Q: What chemical problem does this site pose?

A: The target, a bacterial carbonic anhydrase, presents helices and loops where acidic and basic side chains lie among aromatic and aliphatic ones. A binder, here a nanobody, has to cover the nonpolar patches while accommodating both kinds of charge. The structures and binding effects described here may be plausible, but all are computed rather than measured.

Q: The target sequence is: MSHGKFASLITCMDGRVQNAGNEFMKKTFNVDYVDVITEPGPNKILSENNLNAIVDNIYKRVDVSVFSHGSDVIAVAGHYDCAGNPVNKETQDIQTANAAKLIKAKFPDKKVIGLWIDKDFKTAEIIYTAE

The starting nanobody is: QVQLVESGGGLVRTGGSLRLSCAASGSTSGILAMKWYRQAPGLQREWIATIYRGGKVKYASSVEGRFTGSRENEETVYLYLNNLEPEDTAVYYCEVRFMGSAADYWGQGTQVTVSS

Folding the sequences together gives this model.
């Protein structure tokens, strides 16, 4: 049995963004733990809406967070200077919002947000809240 | 491969009630949740309820208090539709969520028609 409150964060594997993403989720949603699910540029990967092994594995880890740990919030993040998604913030925010919409379709009873982690690798902001 | 069959739709007067059922068959191990959606003519599909494996139910605000979901077993769920209004007229669909799959599995739908 898990104790405490969890949130789910889909973010880049880039080590520079890990502290910012985790602390943002804990503070903003008053959770004790953050389940971190990484790929190189996962906002791009999910926004493409493909059916492949990488996407299946992302959702498997989200399923553990939601169904085993009880997470009620799922975030997907883009970030400045992402090697796996080397496009500007405007393009990343569109991809992040699309990824959040797709996640919301699978988890319609959960809060789903898109984040941006800025060039200081410390500041995170909500750029989209899925309805 | 899983198959989903919705049933229980029909024609009912305003204020009436119906019970919809969704039965999953075939490869049903690993079902995490069964969900209800509806789609009225010319509108986008609307999420109604999620029924978790443990029996907990979450509802869309549009139907909370009027609709009740329940789980008979791991493969069968119900949706009780009460105090029906003409705007509840739609095809009602069941969907399943499997662990570790990005793919969604849908039934064929069952028609609910609420007359004035």
């Amino acid at each position: 049995m898990s104790h405490g409150k969890f949130a789910s964060l889909i973010t880049c594997m880039d080590g520079r963004v890990q502290n910012a993403g985790n602390e943002f989720m804990k503070k903003t949603f008053n959770v004790d733990y953050v389940d971190v699910i990484t790929e190189p540029g996962p906002n791009k990967i999910l926004s493409e809406n493909n059916l492949n092994a990488i996407v299946d594995n992302i959702y498997k880890r989200v399923d553990v967070s939601v169904f085993s740990h009880g997470s009620d919030v799922i975030a997907v993040a883009g970030h400045y200077d992402c090697a796996g998604n080397p496009v500007n913030k405007e393009t990343q925010d569109i991809q992040t919002a699309n990824a959040a919409k797709l996640i919301k379709a699978k988890f319609p009873d959960k809060k789903v947000i898109g984040l941006w982690i800025d060039k200081d690798f410390k500041t995170a902001e909500i750029i989209y809240t899925a309805e | 491969q899983v198959q989903l069959v919705e049933s229980g739709g029909g024609l009912v007067r305003t204020g009436g009630s119906l019970r919809l059922s969704c039965a999953a068959s075939g490869s049903t191990s690993g079902i995490l949740a069964m969900k209800w959606y509806r789609q009225a003519p010319g509108l986008q599909r609307e999420w109604i309820a999620t029924i978790y494996r443990g029996g907990k139910v979450k509802y869309a605000s549009s139907v909370e208090g009027r609709f009740t979901g329940s789980r008979e077993n791991e493969e069968t769920v119900y949706l009780y539709l009460n105090n029906l209004e003409p705007e509840d007229t739609a095809v009602y669909y069941c969907e399943v969520r499997f662990m570790g799959s990005a793919a969604d599995y849908w039934g064929q739908g069952t028609q609910v028609t609420v007359s004035s």

How do they meet?

A: With residues numbered sequentially along each chain, rather than by an antibody scheme, CDR3 reaches the target's Asp56, Tyr59, Asp63 and Lys106. CDR1 and CDR2 share target Phe67, while CDR2 and the framework meet the target stretch from Ala105 to Lys110. Each variant is compared with the baseline, the best design up to that point.

Q: What does Leu32Val/Thr50Ser do to the nanobody?

A: Predicted affinity falls sharply, and no reliable pose emerges. In CDR1, Leu32 rests against target Asp63 and Phe67; in CDR2, Thr50 grazes target Asp109. Both swaps remove a carbon and may loosen the packing, but their effects cannot be separated.

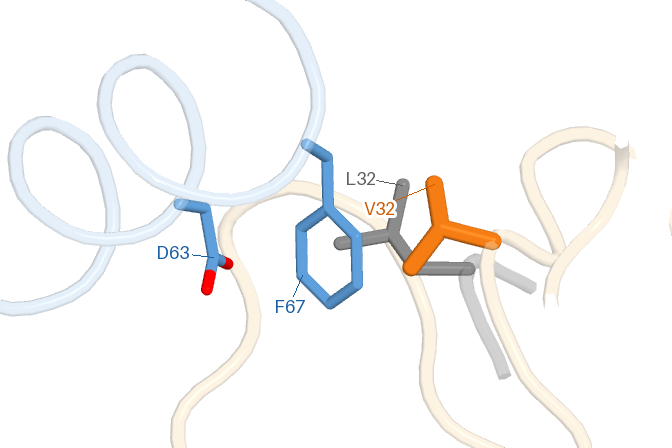
Leu32Val beside target Asp63 and Phe67, with the old side chain gray, the new one orange and target residues blue. Here and below, any dashes link polar atoms that lie close in one sampled model; only those that persist from model to model count as bonds in the text.

Q: And Arg97Ile/Ser101Asn, in CDR3?

A: This pair is expected to hurt badly, leaving the binding pose uncertain. Ser101 only brushes target Asp56, but Arg97 forms a salt bridge with target Asp63 that isoleucine cannot make. That loss is a plausible cause, though the swaps come together.

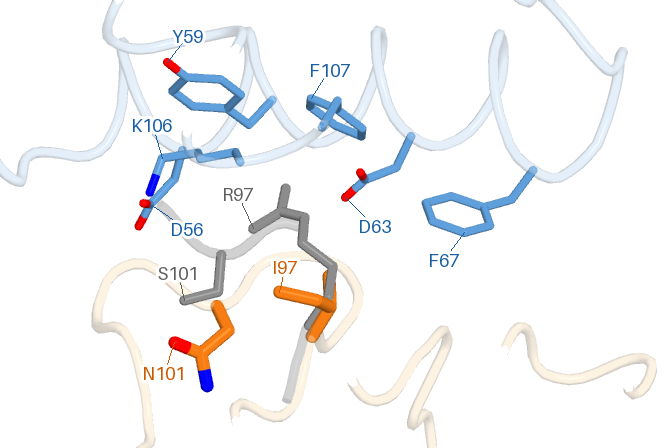
Arg97Ile/Ser101Asn laid onto the baseline pose, near target Asp56, Asp63 and Lys106.

Q: What about Ser101Lys?

A: Predicted affinity rises sharply, and this becomes the baseline. Where serine brushes target Asp56, lysine lightly touches target Asp56, Tyr59 and Asp63, while binder Ala102 stops packing against Asp56. A positive charge may suit these acidic neighbors, but such faint contacts hardly explain the size of the gain.

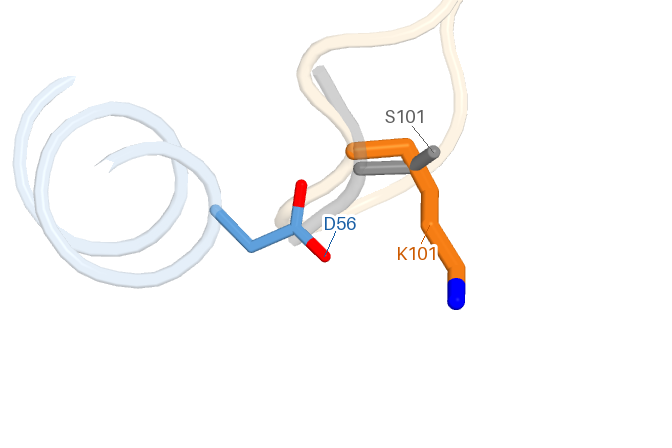
Ser101Lys beside target Asp56.

Q: How does Gly30Ser fare in CDR1?

A: It is computed to be unfavorable. Neither residue keeps in contact with the target, although binder Arg97 loses its packing against target Phe67. The loop may depend on glycine's backbone freedom, but the contacts leave the cause open.

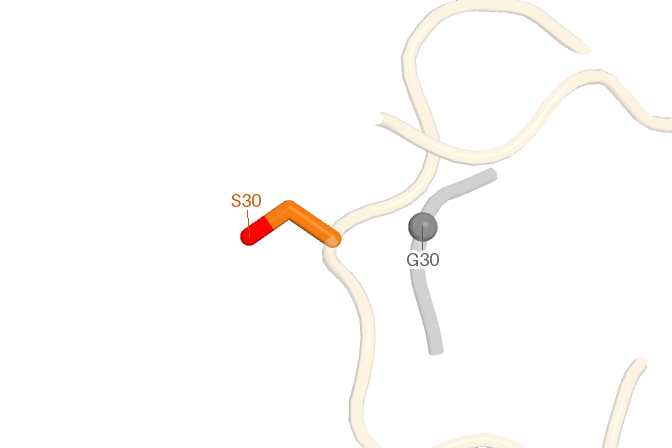
Gly30Ser, with no target residue near enough to draw.

Q: What happens with Thr50Arg?

A: Predicted affinity falls. Threonine skims target Pro108 and Asp109, whereas arginine lies against target Phe67 and forms a salt bridge with Asp109, close to the positive target Lys110. In CDR3, Arg97 shifts from target Phe67 to Lys106, Lys101 pairs with target Asp56, and Ala102 leaves target Val55. Repulsion and rearrangement may outweigh the new ion pairs.

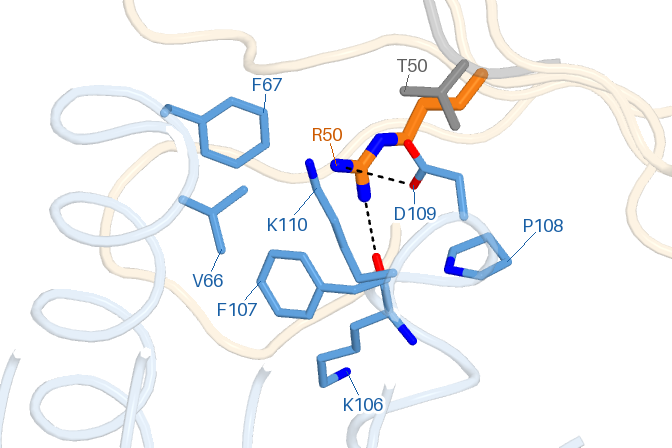
Thr50Arg among target Phe67, Asp109 and Lys110.

Q: And Lys101Phe/Ala103Ser?

A: Together they are expected to hurt. Unlike the lightly touching lysine, Phe101 packs against target Leu51, Val55, Asp56 and Tyr59, and its backbone hydrogen-bonds to Asp56 and Lys106. Ser103 also bonds to target Lys106, which alanine only grazes. However, binder Ala102 trades target Val55 for Leu51 and loses its backbone bond to Asp56, and framework Tyr37 releases the backbone of target Ala105. The new contacts seem to displace useful ones.

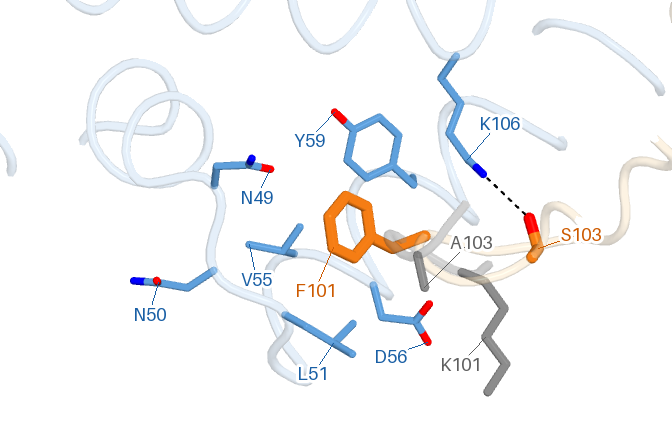
Lys101Phe/Ala103Ser near target Leu51, Val55, Asp56, Tyr59 and Lys106.

Q: What comes of Thr50Asn/Lys101Arg?

A: The combination is computed to be strongly unfavorable. Asn50 turns a light touch on target Asp109 into a hydrogen bond, while Arg101 still only skims target Asp56 and Tyr59. Binder Ala33 and Arg97 come off target Phe67, and binder Tyr52 loses its bond to target Lys110. Those losses may matter, but neither swap can be singled out.

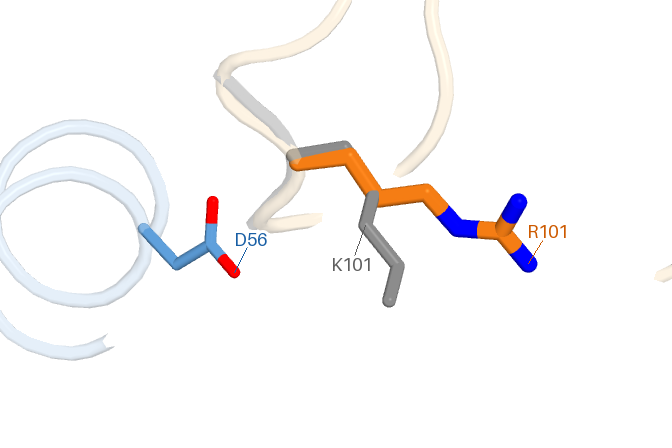
Lys101Arg beside target Asp56.

Q: How about Leu32Tyr/Tyr52Leu?

A: Predicted affinity drops steeply. Tyr32 keeps leucine's contact with target Phe67 but not with Asp63. Tyr52, in CDR2, lies against target Phe67 and hydrogen-bonds to Asp109 and Lys110; leucine holds none of these. Binder Ala33 and Arg97 also leave Phe67, and a new salt bridge from Lys101 to target Asp56 apparently cannot compensate.

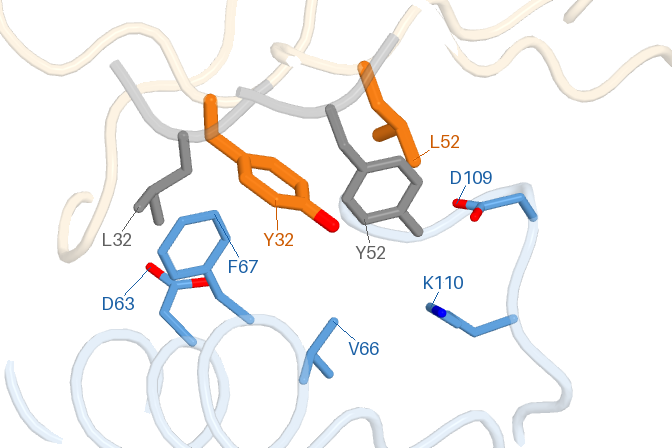
Leu32Tyr/Tyr52Leu around target Asp63, Phe67, Asp109 and Lys110.

Q: What does Gly54Lys/Met99Phe do?

A: It is expected to help, and both swaps enter the baseline. Position 54, in CDR2, has no lasting target contact either way. In CDR3, Met99 packs against target Asp63, while phenylalanine also covers target Lys60 and Val64. A broad ring plausibly suits valine and the lysine's hydrocarbon stem, though the gain belongs to the pair.

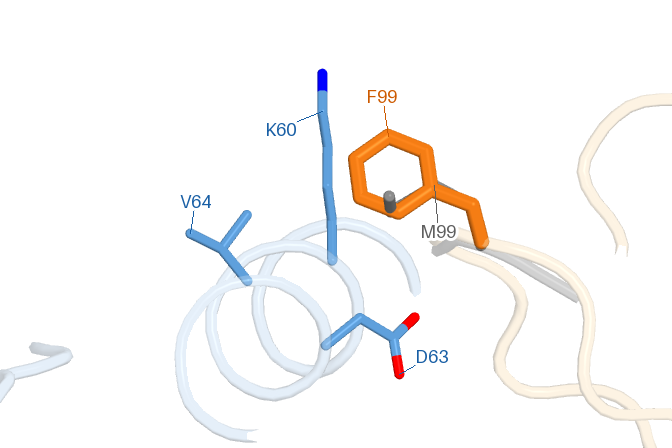
Met99Phe beside target Lys60, Asp63 and Val64.

Q: And Ala102Gln?

A: A large fall in affinity is predicted. Alanine nestles against target Val55 and Tyr59, its backbone bonded to Asp56 and Lys106. Glutamine adds packing on target Leu51 and Lys106 and a bond to the backbone of Asn50, but loses the Asp56 bond. Binder Tyr37 also releases target Ala105. The longer side chain probably nudges the loop out of place.

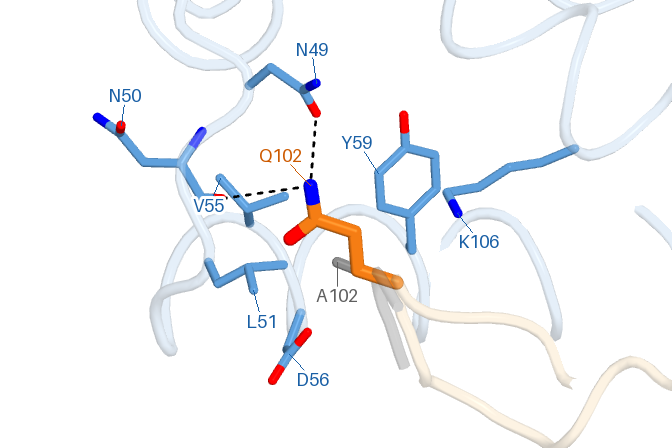
Ala102Gln among target Asn50, Leu51, Val55, Asp56, Tyr59 and Lys106.

Q: What about Asp104Gln, further along CDR3?

A: This swap is computed to be favorable and joins the baseline. Aspartate forms a salt bridge with target Lys106; glutamine packs against that lysine and hydrogen-bonds to the backbone of target Ala105. Binder Lys101 now pairs with target Asp56, and Arg97 leaves target Phe67 to pack on Lys106 without the earlier close approach of like charges. The loop seems to settle better overall, despite giving up an ion pair.

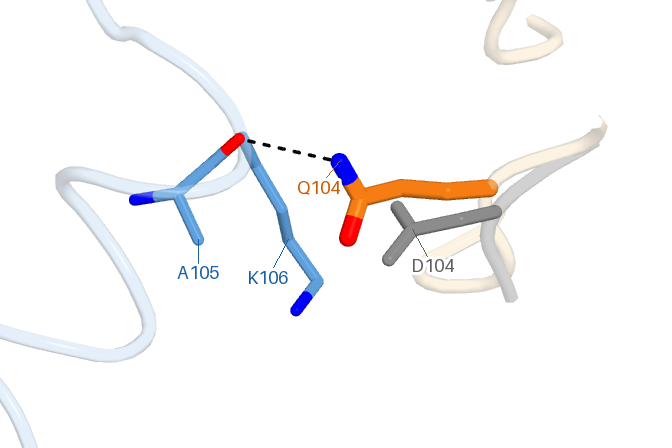
Asp104Gln beside target Ala105 and Lys106.

Q: How does Gly100Pro fare?

A: It is expected to hurt greatly, and no dependable pose is found. The backbone of Gly100 hydrogen-bonds to target Asp63. Proline has no amide hydrogen to donate and restricts the backbone, so this turn of CDR3 may need glycine's small size and flexibility.

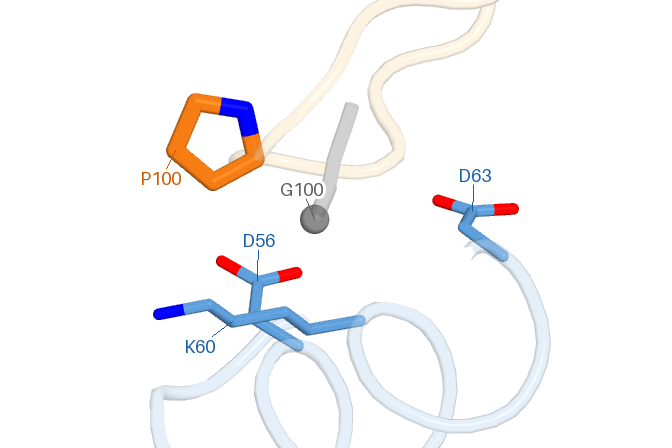
Gly100Pro laid onto the baseline pose, near target Asp56, Lys60 and Asp63.

Q: And Lys101Val/Gln104Asp?

A: Predicted affinity falls a long way. Valine merely grazes target Asp56, where lysine makes a salt bridge. Asp104 regains its pairing with target Lys106 but gives up the bond to Ala105, and binder Arg97 again sits near the like charge of Lys106. Both swaps remove residues that earlier gave predicted gains, so both may contribute.

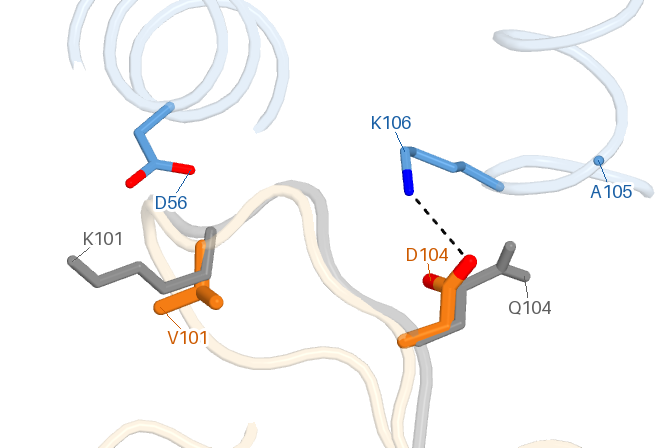
Lys101Val/Gln104Asp near target Asp56, Ala105 and Lys106.

Q: What happens with Gly100Lys/Ala102Thr?

A: The pair is computed to be highly unfavorable, with no trustworthy pose. In the baseline, the backbones of Gly100 and Ala102 bond to target Asp63 and Asp56 respectively, and Ala102 rests on target Tyr59. Added bulk at either position may keep the loop from approaching this helix.

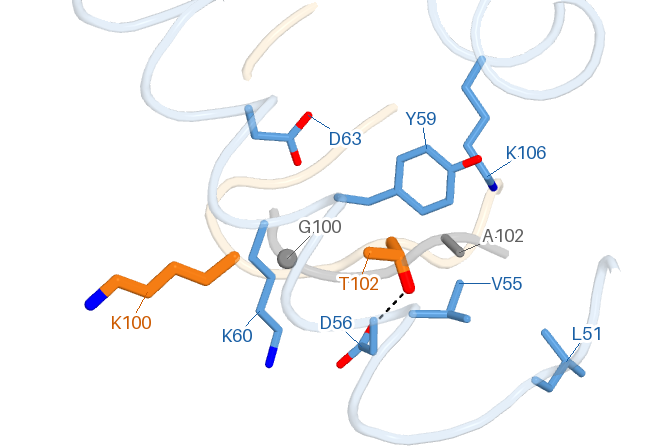
Gly100Lys/Ala102Thr near target Asp56, Tyr59 and Asp63.

Q: And Tyr52Phe?

A: It is expected to hurt. The ring still lies against target Phe67, but the hydrogen bonds to target Asp109 and Lys110 disappear. Since only the hydroxyl is removed, its polar contacts appear to be valuable.

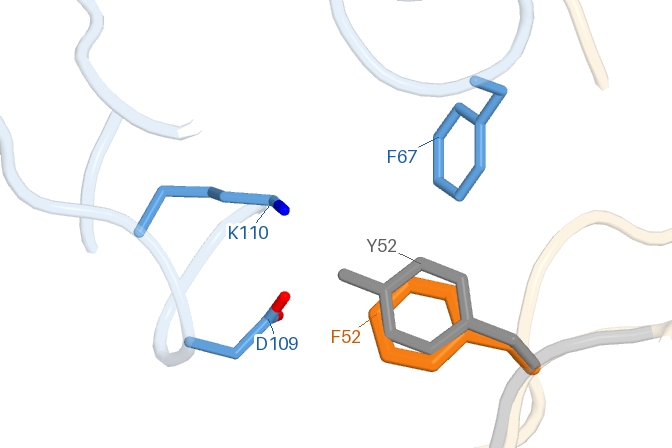
Tyr52Phe beside target Phe67, Asp109 and Lys110.

Q: Which design comes out best overall?

A: The one carrying Gly54Lys/Met99Phe/Ser101Lys/Asp104Gln, with a confidently modelled interface and predicted affinity far above that of the start.

Its sequence is: QVQLVESGGGLVRTGGSLRLSCAASGSTSGILAMKWYRQAPGLQREWIATIYRKGKVKYASSVEGRFTGSRENEETVYLYLNNLEPEDTAVYYCEVRFFGKAAQYWGQGTQVTVSS

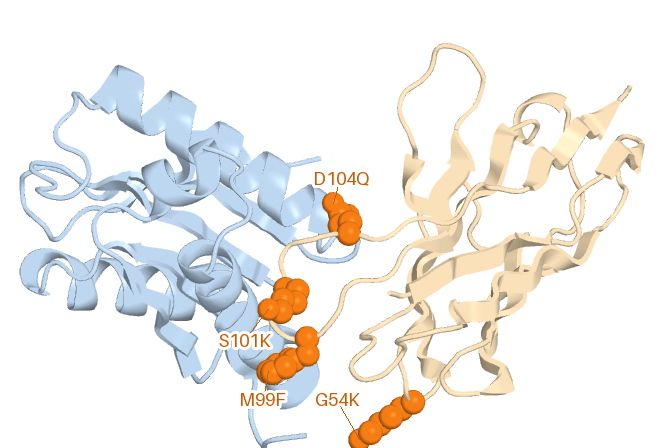
The final complex, with the target pale blue, the binder pale orange and side chains that differ from the start as orange spheres.

Q: What does this target want from a binder?

A: Along the target helix, the predictions favor positive Arg97 and Lys101 opposite target Asp63 and Asp56, with small Gly100 and Ala102 letting the binder's backbone bond to the same acids. Phe99 covers target Lys60 and Val64, though its benefit is not separated from that of Lys54. Neutral Gln104 is preferred to aspartate beside target Ala105 and Lys106.

Elsewhere, binder Leu32 and Tyr52 cover target Phe67, with the tyrosine hydroxyl reaching target Asp109 and Lys110. Binder Lys35 and Tyr37 hold the backbone of target Lys106 and Ala105, while Trp47 and Thr50 lie against target Asp109.

The predictions argue against enlarging binder positions 100 and 102, replacing Gly30 with serine, putting arginine at 50 or removing the hydroxyl at 52. They also discourage adding contacts at the expense of existing backbone hydrogen bonds.